Client: The target is an Xcc1710-like domain-containing protein from bacteria, perhaps only one domain of it. The binder is a nanobody, and both chains are numbered sequentially, not by an antibody scheme.
Target sequence: MLHQQSTPNVNTIRAIEPGRIKINDQFYDNSLLVTAEIIDNNWIVNKPEELTVEIIEELLNHQPEIIIIGSGLKHHFLDPMLTLTATQQGIGIEIMTTEAACHTYNILIGEDRDVLAALII
Starting nanobody: QVQLVESGGGLVQAGGSLRLSCAASGIVSSLAVMGWYRQAPGKERELVAGIILSDDSAYYADSVKGRFTISRDNAKNTVYLQMNSLKPEDTAVYYCAALARSSSENYYWGQGTQVTVSS

Co-folded model of the target and the binder:
């Protein structure tokens, strides 16, 4: 169970359970995007193998400082050509399991960093 | 579908130059990124240079910055890798690769062309 400190008025991940994630006071059981200000629970990516250049560019349109992709339960490698557009814009992009992504998101939010987490559930 | 055909590899002395070409055919308008990977014996394939087709911005691995230049001829759907100041460490099979904008995990690969740099 993820345990987290939060600052007021920012989206914070409070718990990670099988098949769902608690953000603030609600559980979400579909893949989603989360930043300090938004929750978009209509993200259609269900497997990291579904990531495309177009999907990466859609994440970049939020203009975050860093993108953290949660790949679900298994590790997934992002080939550099897939993320080249992020690299060329100077936006950090990392992939890790969804549990690790949730922890990393909360750390970065707590440091007042501009992070977008794209979480596959 | 997209097909990639490389040319321009060969044997060259250290300090020399080669120019690799990668001609793309098929549904090339779907492509977002093209680039060059290389694989030396016993090593993993690594991205050497890449080019974003919408604006021609280029990426280079640190090991080749200042020596290699990626460019393209849009009229011929061809991407080039100009390799200058070649070193024995550049010896590898070089592969052209392309990635479609909306296709997941689908790389198109050329057959590879050998570059051998003798000391």
């Amino acid at each position: 169970m993820l345990h987290q400190q939060s600052t007021p008025n920012v989206n914070t991940i409070r718990a990670i359970e099988p098949g769902r994630i608690k953000i603030n006071d609600q559980f979400y059981d579909n893949s989603l995007l989360v930043t300090a200000e938004i929750i978009d629970n209509n993200w259609i990516v269900n497997k990291p193998e579904e990531l495309t250049v177009e999907i990466i560019e859609e994440l970049l349109n939020h203009q975050p400082e860093i993108i953290i992709i949660g790949s679900g339960l298994k590790h997934h490698f992002l080939d550099p050509m897939l993320t080249l557009t992020a690299t060329q814009q100077g936006i950090g992009i990392e992939i890790m399991t969804t549990e690790a992504a949730c922890h990393t998101y909360n750390i970065l939010i707590g440091e007042d960093r501009d992070v977008l987490a794209a979480l596959i559930i | 579908q997209v097909q990639l055909v490389e040319s321009g590899g060969g044997l060259v002395q250290a300090g020399g130059s080669l120019r690799l070409s990668c001609a793309a055919s098929g549904i090339v308008s779907s492509l977002a990124v093209m680039g060059w990977y290389r694989q030396a014996p016993g090593k993993e394939r690594e991205l050497v240079a890449g080019i974003i087709l919408s604006d021609d911005s280029a990426y280079y691995a640190d090991s080749v910055k200042g020596r290699f230049t990626i460019s393209r001829d849009n009229a011929k759907n061809t991407v080039y890798l100009q390799m200058n100041s070649l070193k024995p460490e550049d010896t590898a099979v070089y592969y052209c690769a392309a990635l479609a904008r909306s296709s997941s995990e689908n790389y198109y690969w050329g057959q590879g062309t050998q570059v051998t740099v003798s000391s």
What does the site look like?

Consultant: It has two main stretches. Target residues P48 to E57 are rich in acid (E49, E50, E54, E57) around a greasy V53. Target residues P80 to Q88 offer M81, L82 and L84, then the more polar T85, T87 and Q88. H76, F77 and D79 lie in a nearby loop.

Client: And how does the starting nanobody sit on it?

Consultant: CDR1 places A32 on target V53 and V33 on target M81. In CDR2, I52 and Y59 reach target L84. In CDR3, L99 covers target V53 and L82, R101 forms a salt bridge with target E57, and Y107 meets target D79 and M81. All of this is computed: the structures are models, and the verdicts on binding are predictions of interface quality that no experiment has tested. A step's mutations are kept only if the prediction improves.

Client: Step 1 pairs V33->I in CDR1 with A100->G in CDR3. What happens?

Consultant: Predicted binding is improved, so both mutations enter the working design. V33 touches target M81; I33 touches M81 and L84. Residue 100 stays only lightly in contact with target V53, and R101 loses a backbone hydrogen bond to V53. The larger greasy side chain at 33 probably suits this hydrophobic patch, but the pair was judged together.

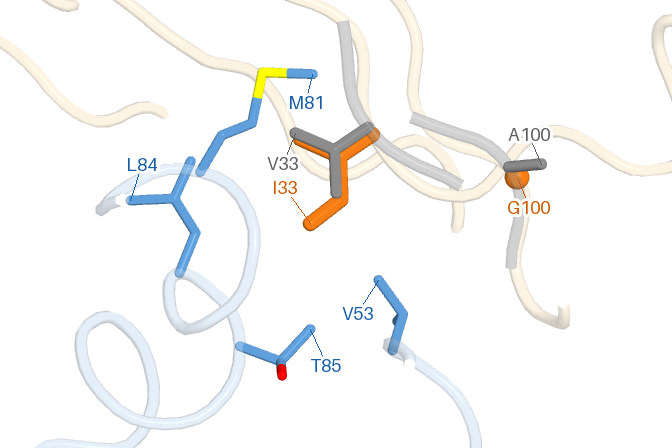
V33->I and A100->G near target V53, M81, L84 and T85, with old side chains gray, new ones orange and target residues blue. These views use one predicted model apiece and draw its polar contacts as dashes; some don't hold up in repeat predictions, and the text doesn't count them.

Client: Step 2 combines G35->H in CDR1 with Y107->G in CDR3.

Consultant: This pair is expected to hurt badly, and the working design stays as it was. Before, G35 only grazes target M81, while Y107 hydrogen-bonds to target D79 and covers M81. Afterwards the model gives no reliable placement, so new contacts can't be read. Glycine has no side chain to replace tyrosine's, a likely part of the problem, though H35 may share the blame.

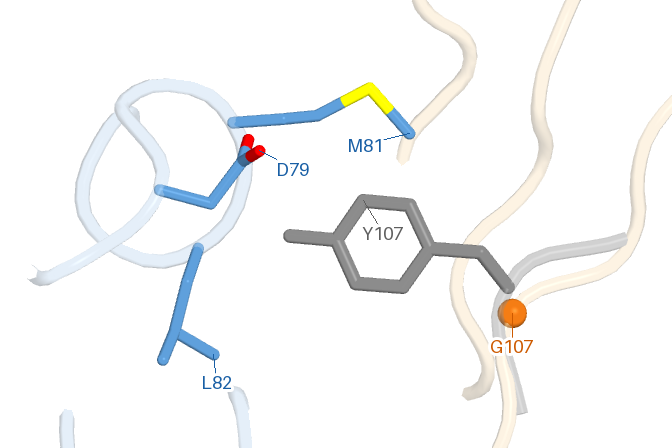
Y107->G, laid onto the earlier design's pose, near target D79, M81 and L82.

Client: Step 3 is a single mutation, I33->S.

Consultant: Predicted binding is reduced, and I33 stays. The isoleucine sits firmly against target M81 and L84; the serine keeps only slight contact with either. A small polar side chain is probably a poor match for two greasy ones.

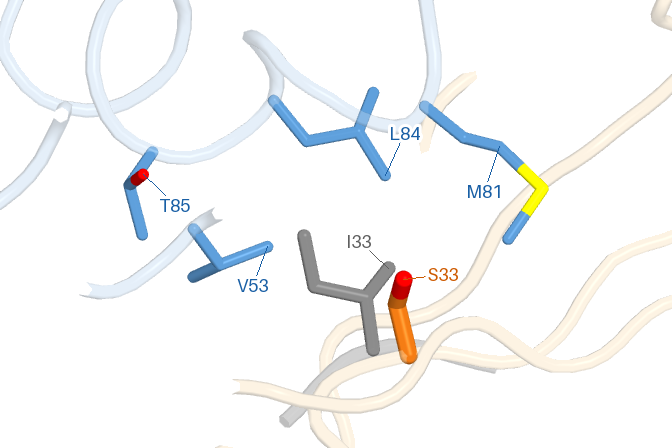
I33->S near target V53, M81, L84 and T85.

Client: Next door in CDR1, step 4 tries A32->M.

Consultant: That is expected to hurt, so A32 remains. Both alanine and methionine contact target V53, so the contact list doesn't explain the drop. Methionine's extra bulk may be hard to fit here.

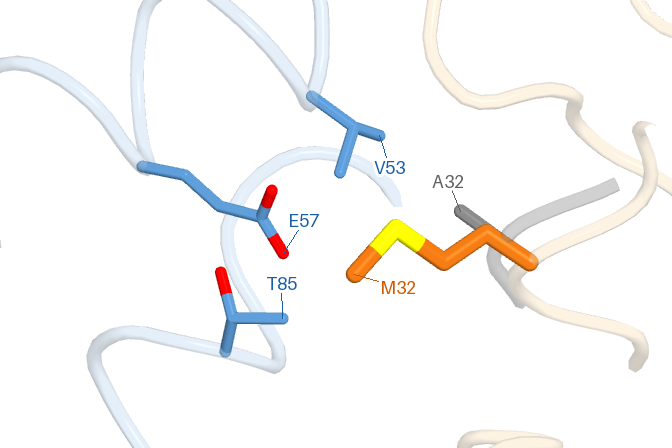
A32->M near target V53, E57 and T85.

Client: Step 5 changes G50->W in CDR2 and A98->P in CDR3.

Consultant: Predicted binding is greatly reduced, and neither mutation is kept. In the working design G50 lightly touches target L84 and A98 lightly touches target M81. With both changed, the model finds no dependable pose. Tryptophan is far larger than glycine, so crowding is a plausible cause, but the two effects can't be separated.

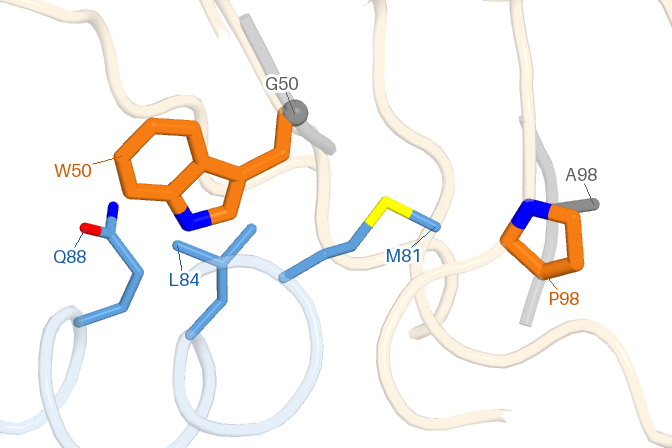
G50->W and A98->P, laid onto the earlier design's pose, near target M81, L84 and Q88.

Client: Step 6 alters two neighbors in CDR3, G100->I and R101->N.

Consultant: The pair is expected to hurt severely; G100 and R101 stay. Residue 100 touches target V53 only lightly either way. N101 keeps the backbone hydrogen bond to target E54 but loses the salt bridge to target E57. Asparagine carries no charge to pair with that acid, which probably matters, although I100 could contribute.

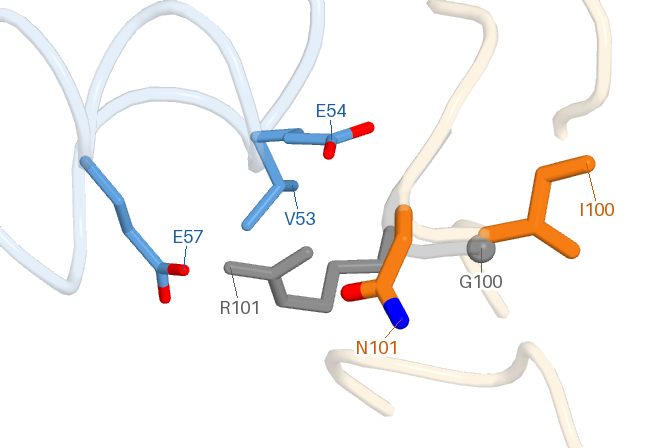
R101->N and G100->I near target V53, E54 and E57.

Client: Step 7 returns to CDR2 with G50->R and I52->L.

Consultant: Predicted binding falls sharply, and the working design is unchanged. I52 had been resting on target L84, T85 and Q88, with G50 just touching L84. The variant has no trustworthy pose to compare. Leucine is close to isoleucine in character, so the long, charged arginine is the likelier culprit, but that isn't isolated.

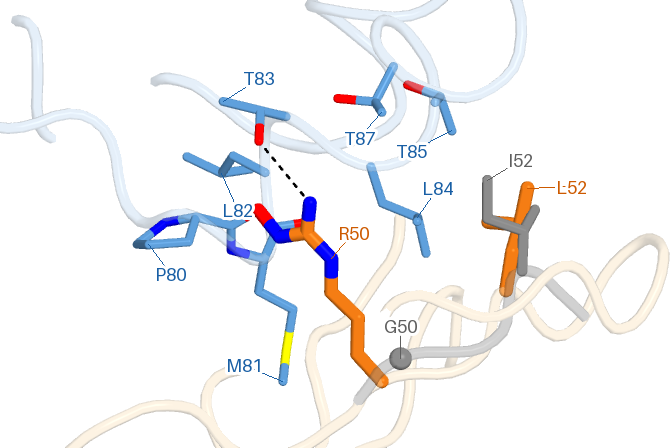
I52->L and G50->R near target P80, M81, L82, T83, L84, T85 and T87.

Client: In step 8, S57->R sits in CDR2 and S102->V in CDR3.

Consultant: Together they are expected to hurt, and both serines stay. R57 makes fuller contact with target Q88 than S57 did. S102, however, hydrogen-bonds to target E54, and V102 only rests against it. Losing a polar partner for a charged residue may outweigh the gain at Q88.

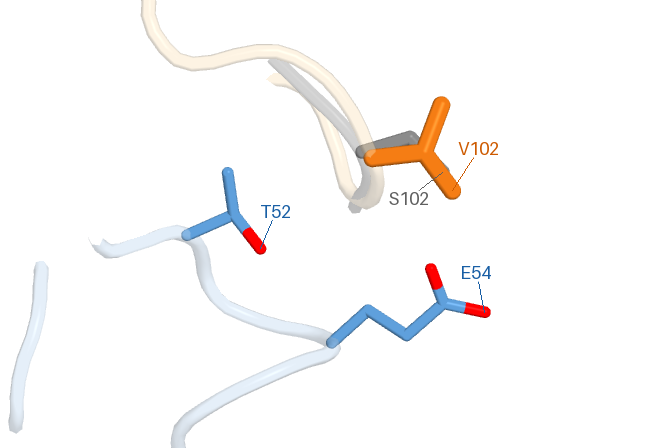
S102->V near target T52 and E54.

Client: Step 9 is Y107->L on its own.

Consultant: Predicted binding is improved, and L107 joins the working design. Tyrosine's hydrogen bond to target D79 disappears, but leucine still covers D79 and M81. Elsewhere, I52 loses its contact with target L84. So the contacts alone don't show a gain; perhaps a purely greasy side chain suits M81 better.

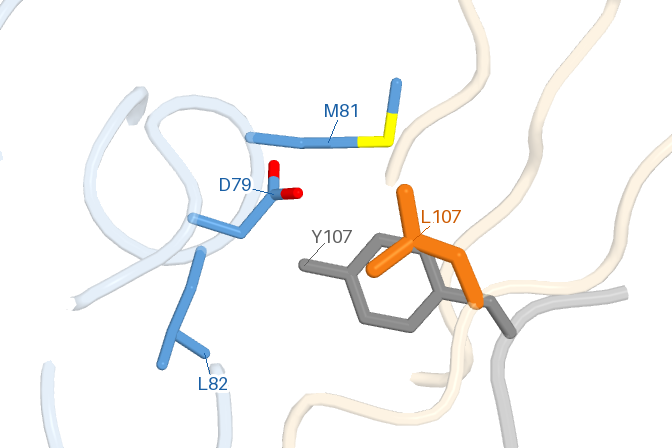
Y107->L near target D79, M81 and L82.

Client: Step 10 makes two CDR2 mutations, D55->N and S57->W.

Consultant: These are expected to help, and both are carried forward. D55 has no steady contact, while N55 lightly touches target Q88. S57 hydrogen-bonds to Q88; W57 instead spreads over target T87 and Q88. A58 gives up its backbone hydrogen bond to Q88, and S104 gains contact with target E50. Tryptophan's broad surface is a reasonable explanation, but this step doesn't separate it from N55.

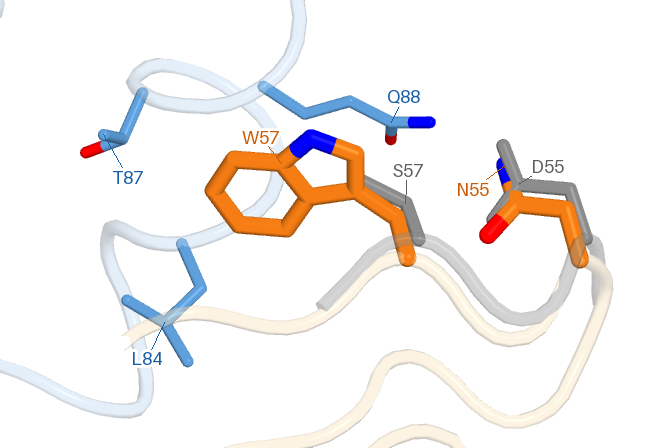
S57->W and D55->N near target L84, T87 and Q88.

Client: Step 11 puts S102->R and E105->Q into CDR3.

Consultant: Predicted binding is essentially unchanged, so the working design keeps S102 and E105. R102 trades a hydrogen bond to target E54 for a salt bridge, as opposite charges allow. Q105 keeps the hydrogen bond to target H76, and its side chain adds one to the backbone of target P48, plus contact with L82. Why these additions bring no predicted gain isn't clear from the contacts.

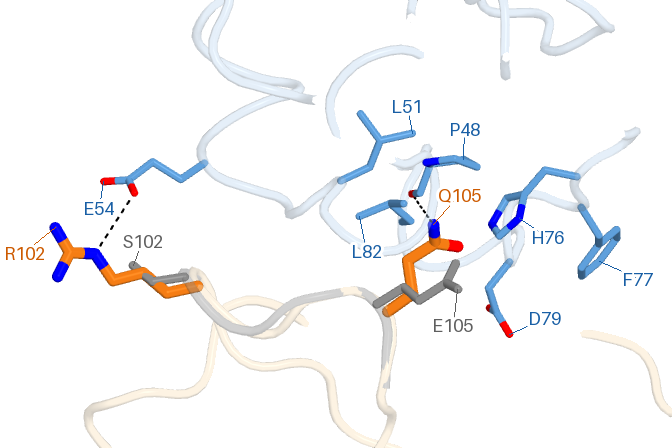
E105->Q and S102->R near target P48, L51, E54, H76, F77, D79 and L82.

Client: Step 12 tests W57->S, again with E105->Q.

Consultant: Predicted binding is reduced, and W57 stays. S57 still meets target Q88 but loses T87. This time Q105 makes only light contacts, without the hydrogen bond to target H76, and S104 loses target E50. Since E105->Q made little difference alongside S102->R, the loss of tryptophan's large surface is the likelier cause.

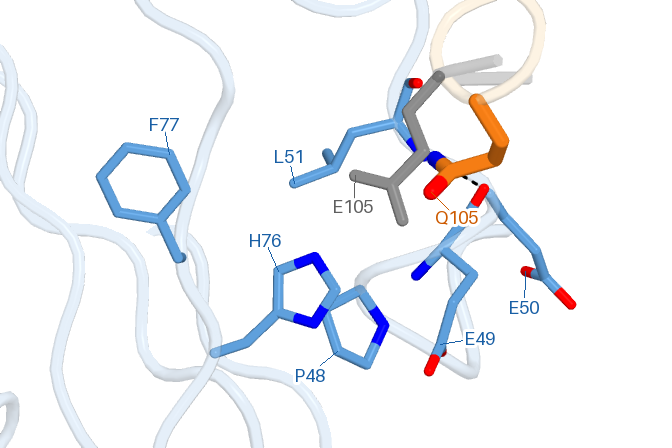
E105->Q near target P48, E49, E50, L51, H76 and F77.

Client: Step 13 keeps W57 and pairs V28->T in CDR1 with E105->Q.

Consultant: The prediction barely moves, and neither mutation is adopted. Residue 28 has no steady target contact before or after, so a small effect there is unsurprising. Q105 again hydrogen-bonds to target H76 and the backbone of P48, and touches L82.

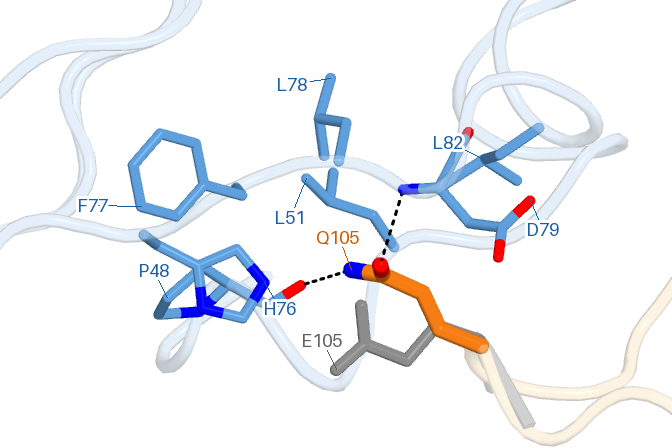
E105->Q near target P48, L51, H76, F77, L78, D79 and L82.

Client: Step 14 changes I33->D in CDR1 and R101->L in CDR3.

Consultant: Predicted binding is greatly reduced, and both original residues stay. I33 covers target M81 and L84; R101 holds target E57 by a salt bridge and V53 and E54 through backbone hydrogen bonds. No reliable pose survives the change. The pair puts a charge where the site is greasy and removes one where it is acidic, a likely double mismatch.

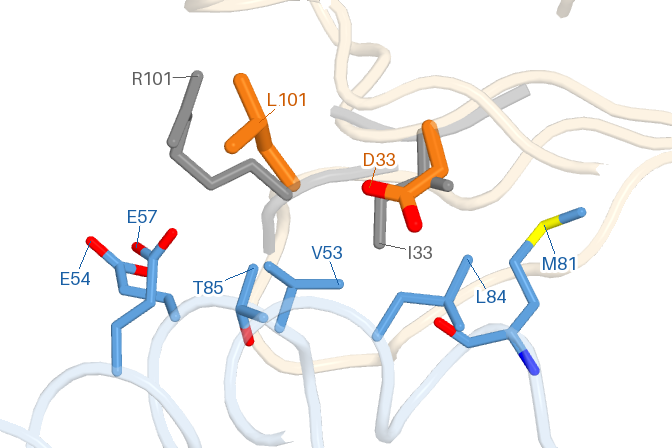
I33->D and R101->L, laid onto the earlier design's pose, near target V53, E54, E57, M81, L84 and T85.

Client: Step 15 joins G35->S in CDR1 to L99->M in CDR3.

Consultant: The pair is expected to hurt, so G35 and L99 remain. Locally the contacts grow: S35 meets target M81 more fully, and M99 keeps target V53, M81 and L82 while adding D79. But framework L47 loses target M81 and L84, and S104 loses E50. Small changes in size here may disturb neighboring contacts, though which mutation does so is unknown.

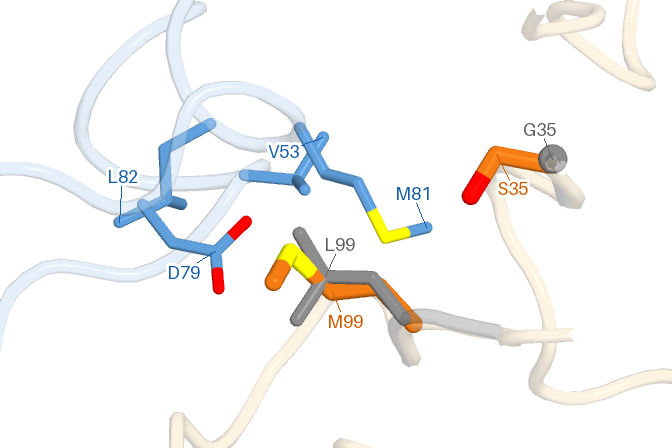
L99->M and G35->S near target V53, D79, M81 and L82.

Client: Step 16 tries G35->L with G50->R.

Consultant: Predicted binding drops heavily, and both glycines stay. They touch target M81 and L84 only lightly, and the variant gives no dependable pose. Two bulky side chains replacing glycines may simply not fit, but neither is tested alone.

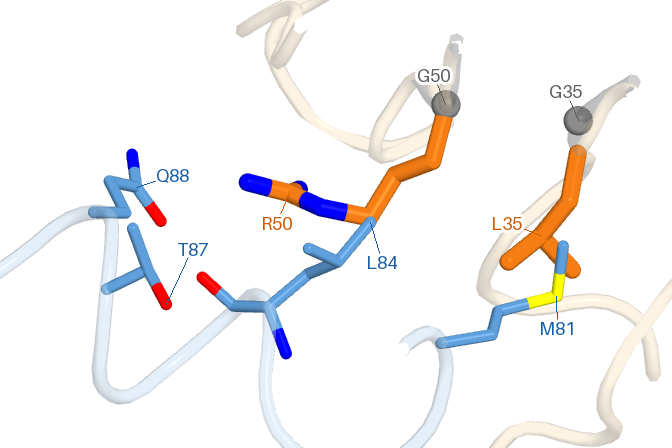
G50->R and G35->L, laid onto the earlier design's pose, near target M81, L84, T87 and Q88.

Client: Which design is best overall, then?

Consultant: The working design after step 10, carrying V33->I, A100->G, Y107->L, D55->N and S57->W. Its predicted binding is far better than the starting nanobody's.
Final nanobody: QVQLVESGGGLVQAGGSLRLSCAASGIVSSLAIMGWYRQAPGKERELVAGIILSNDWAYYADSVKGRFTISRDNAKNTVYLQMNSLKPEDTAVYYCAALGRSSSENLYWGQGTQVTVSS

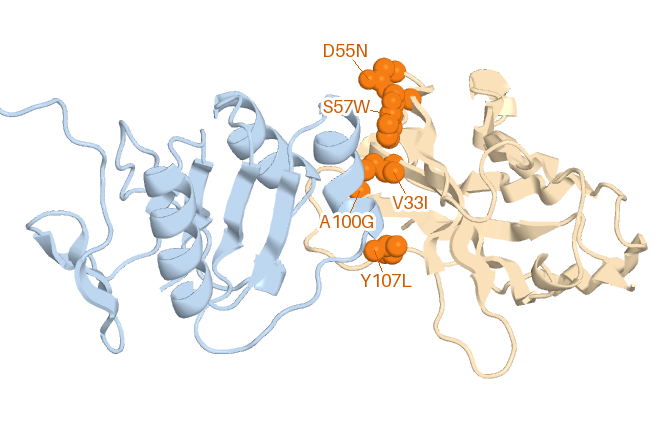
The whole final complex, with the target pale blue, the binder pale orange and the side chains that differ from the start as orange spheres.

Client: What does this target want from a binder?

Consultant: The predictions favor greasy side chains over target V53, M81, L82 and L84: isoleucine at 33, leucine at 99 and leucine at 107. Serine at 33 is predicted to weaken binding, and aspartate there fails in a pair. A32 is better left small.

Against the acidic stretch, they favor arginine at 101, facing target E57; both replacements do badly, though always with a partner mutation. Near target E54, position 102 seems to want a polar or positive side chain, since serine and arginine fare alike while valine does worse in a pair. At 105, glutamate and glutamine look interchangeable.

By target T87 and Q88, a broad tryptophan at 57 is favored over serine, with some doubt because its partners changed too. Glycines 35 and 50 are best left alone: every larger residue tried there comes with a worse prediction, although never as a single mutation. The pattern to avoid is bulk at tight positions, and polarity or charge against the greasy patch.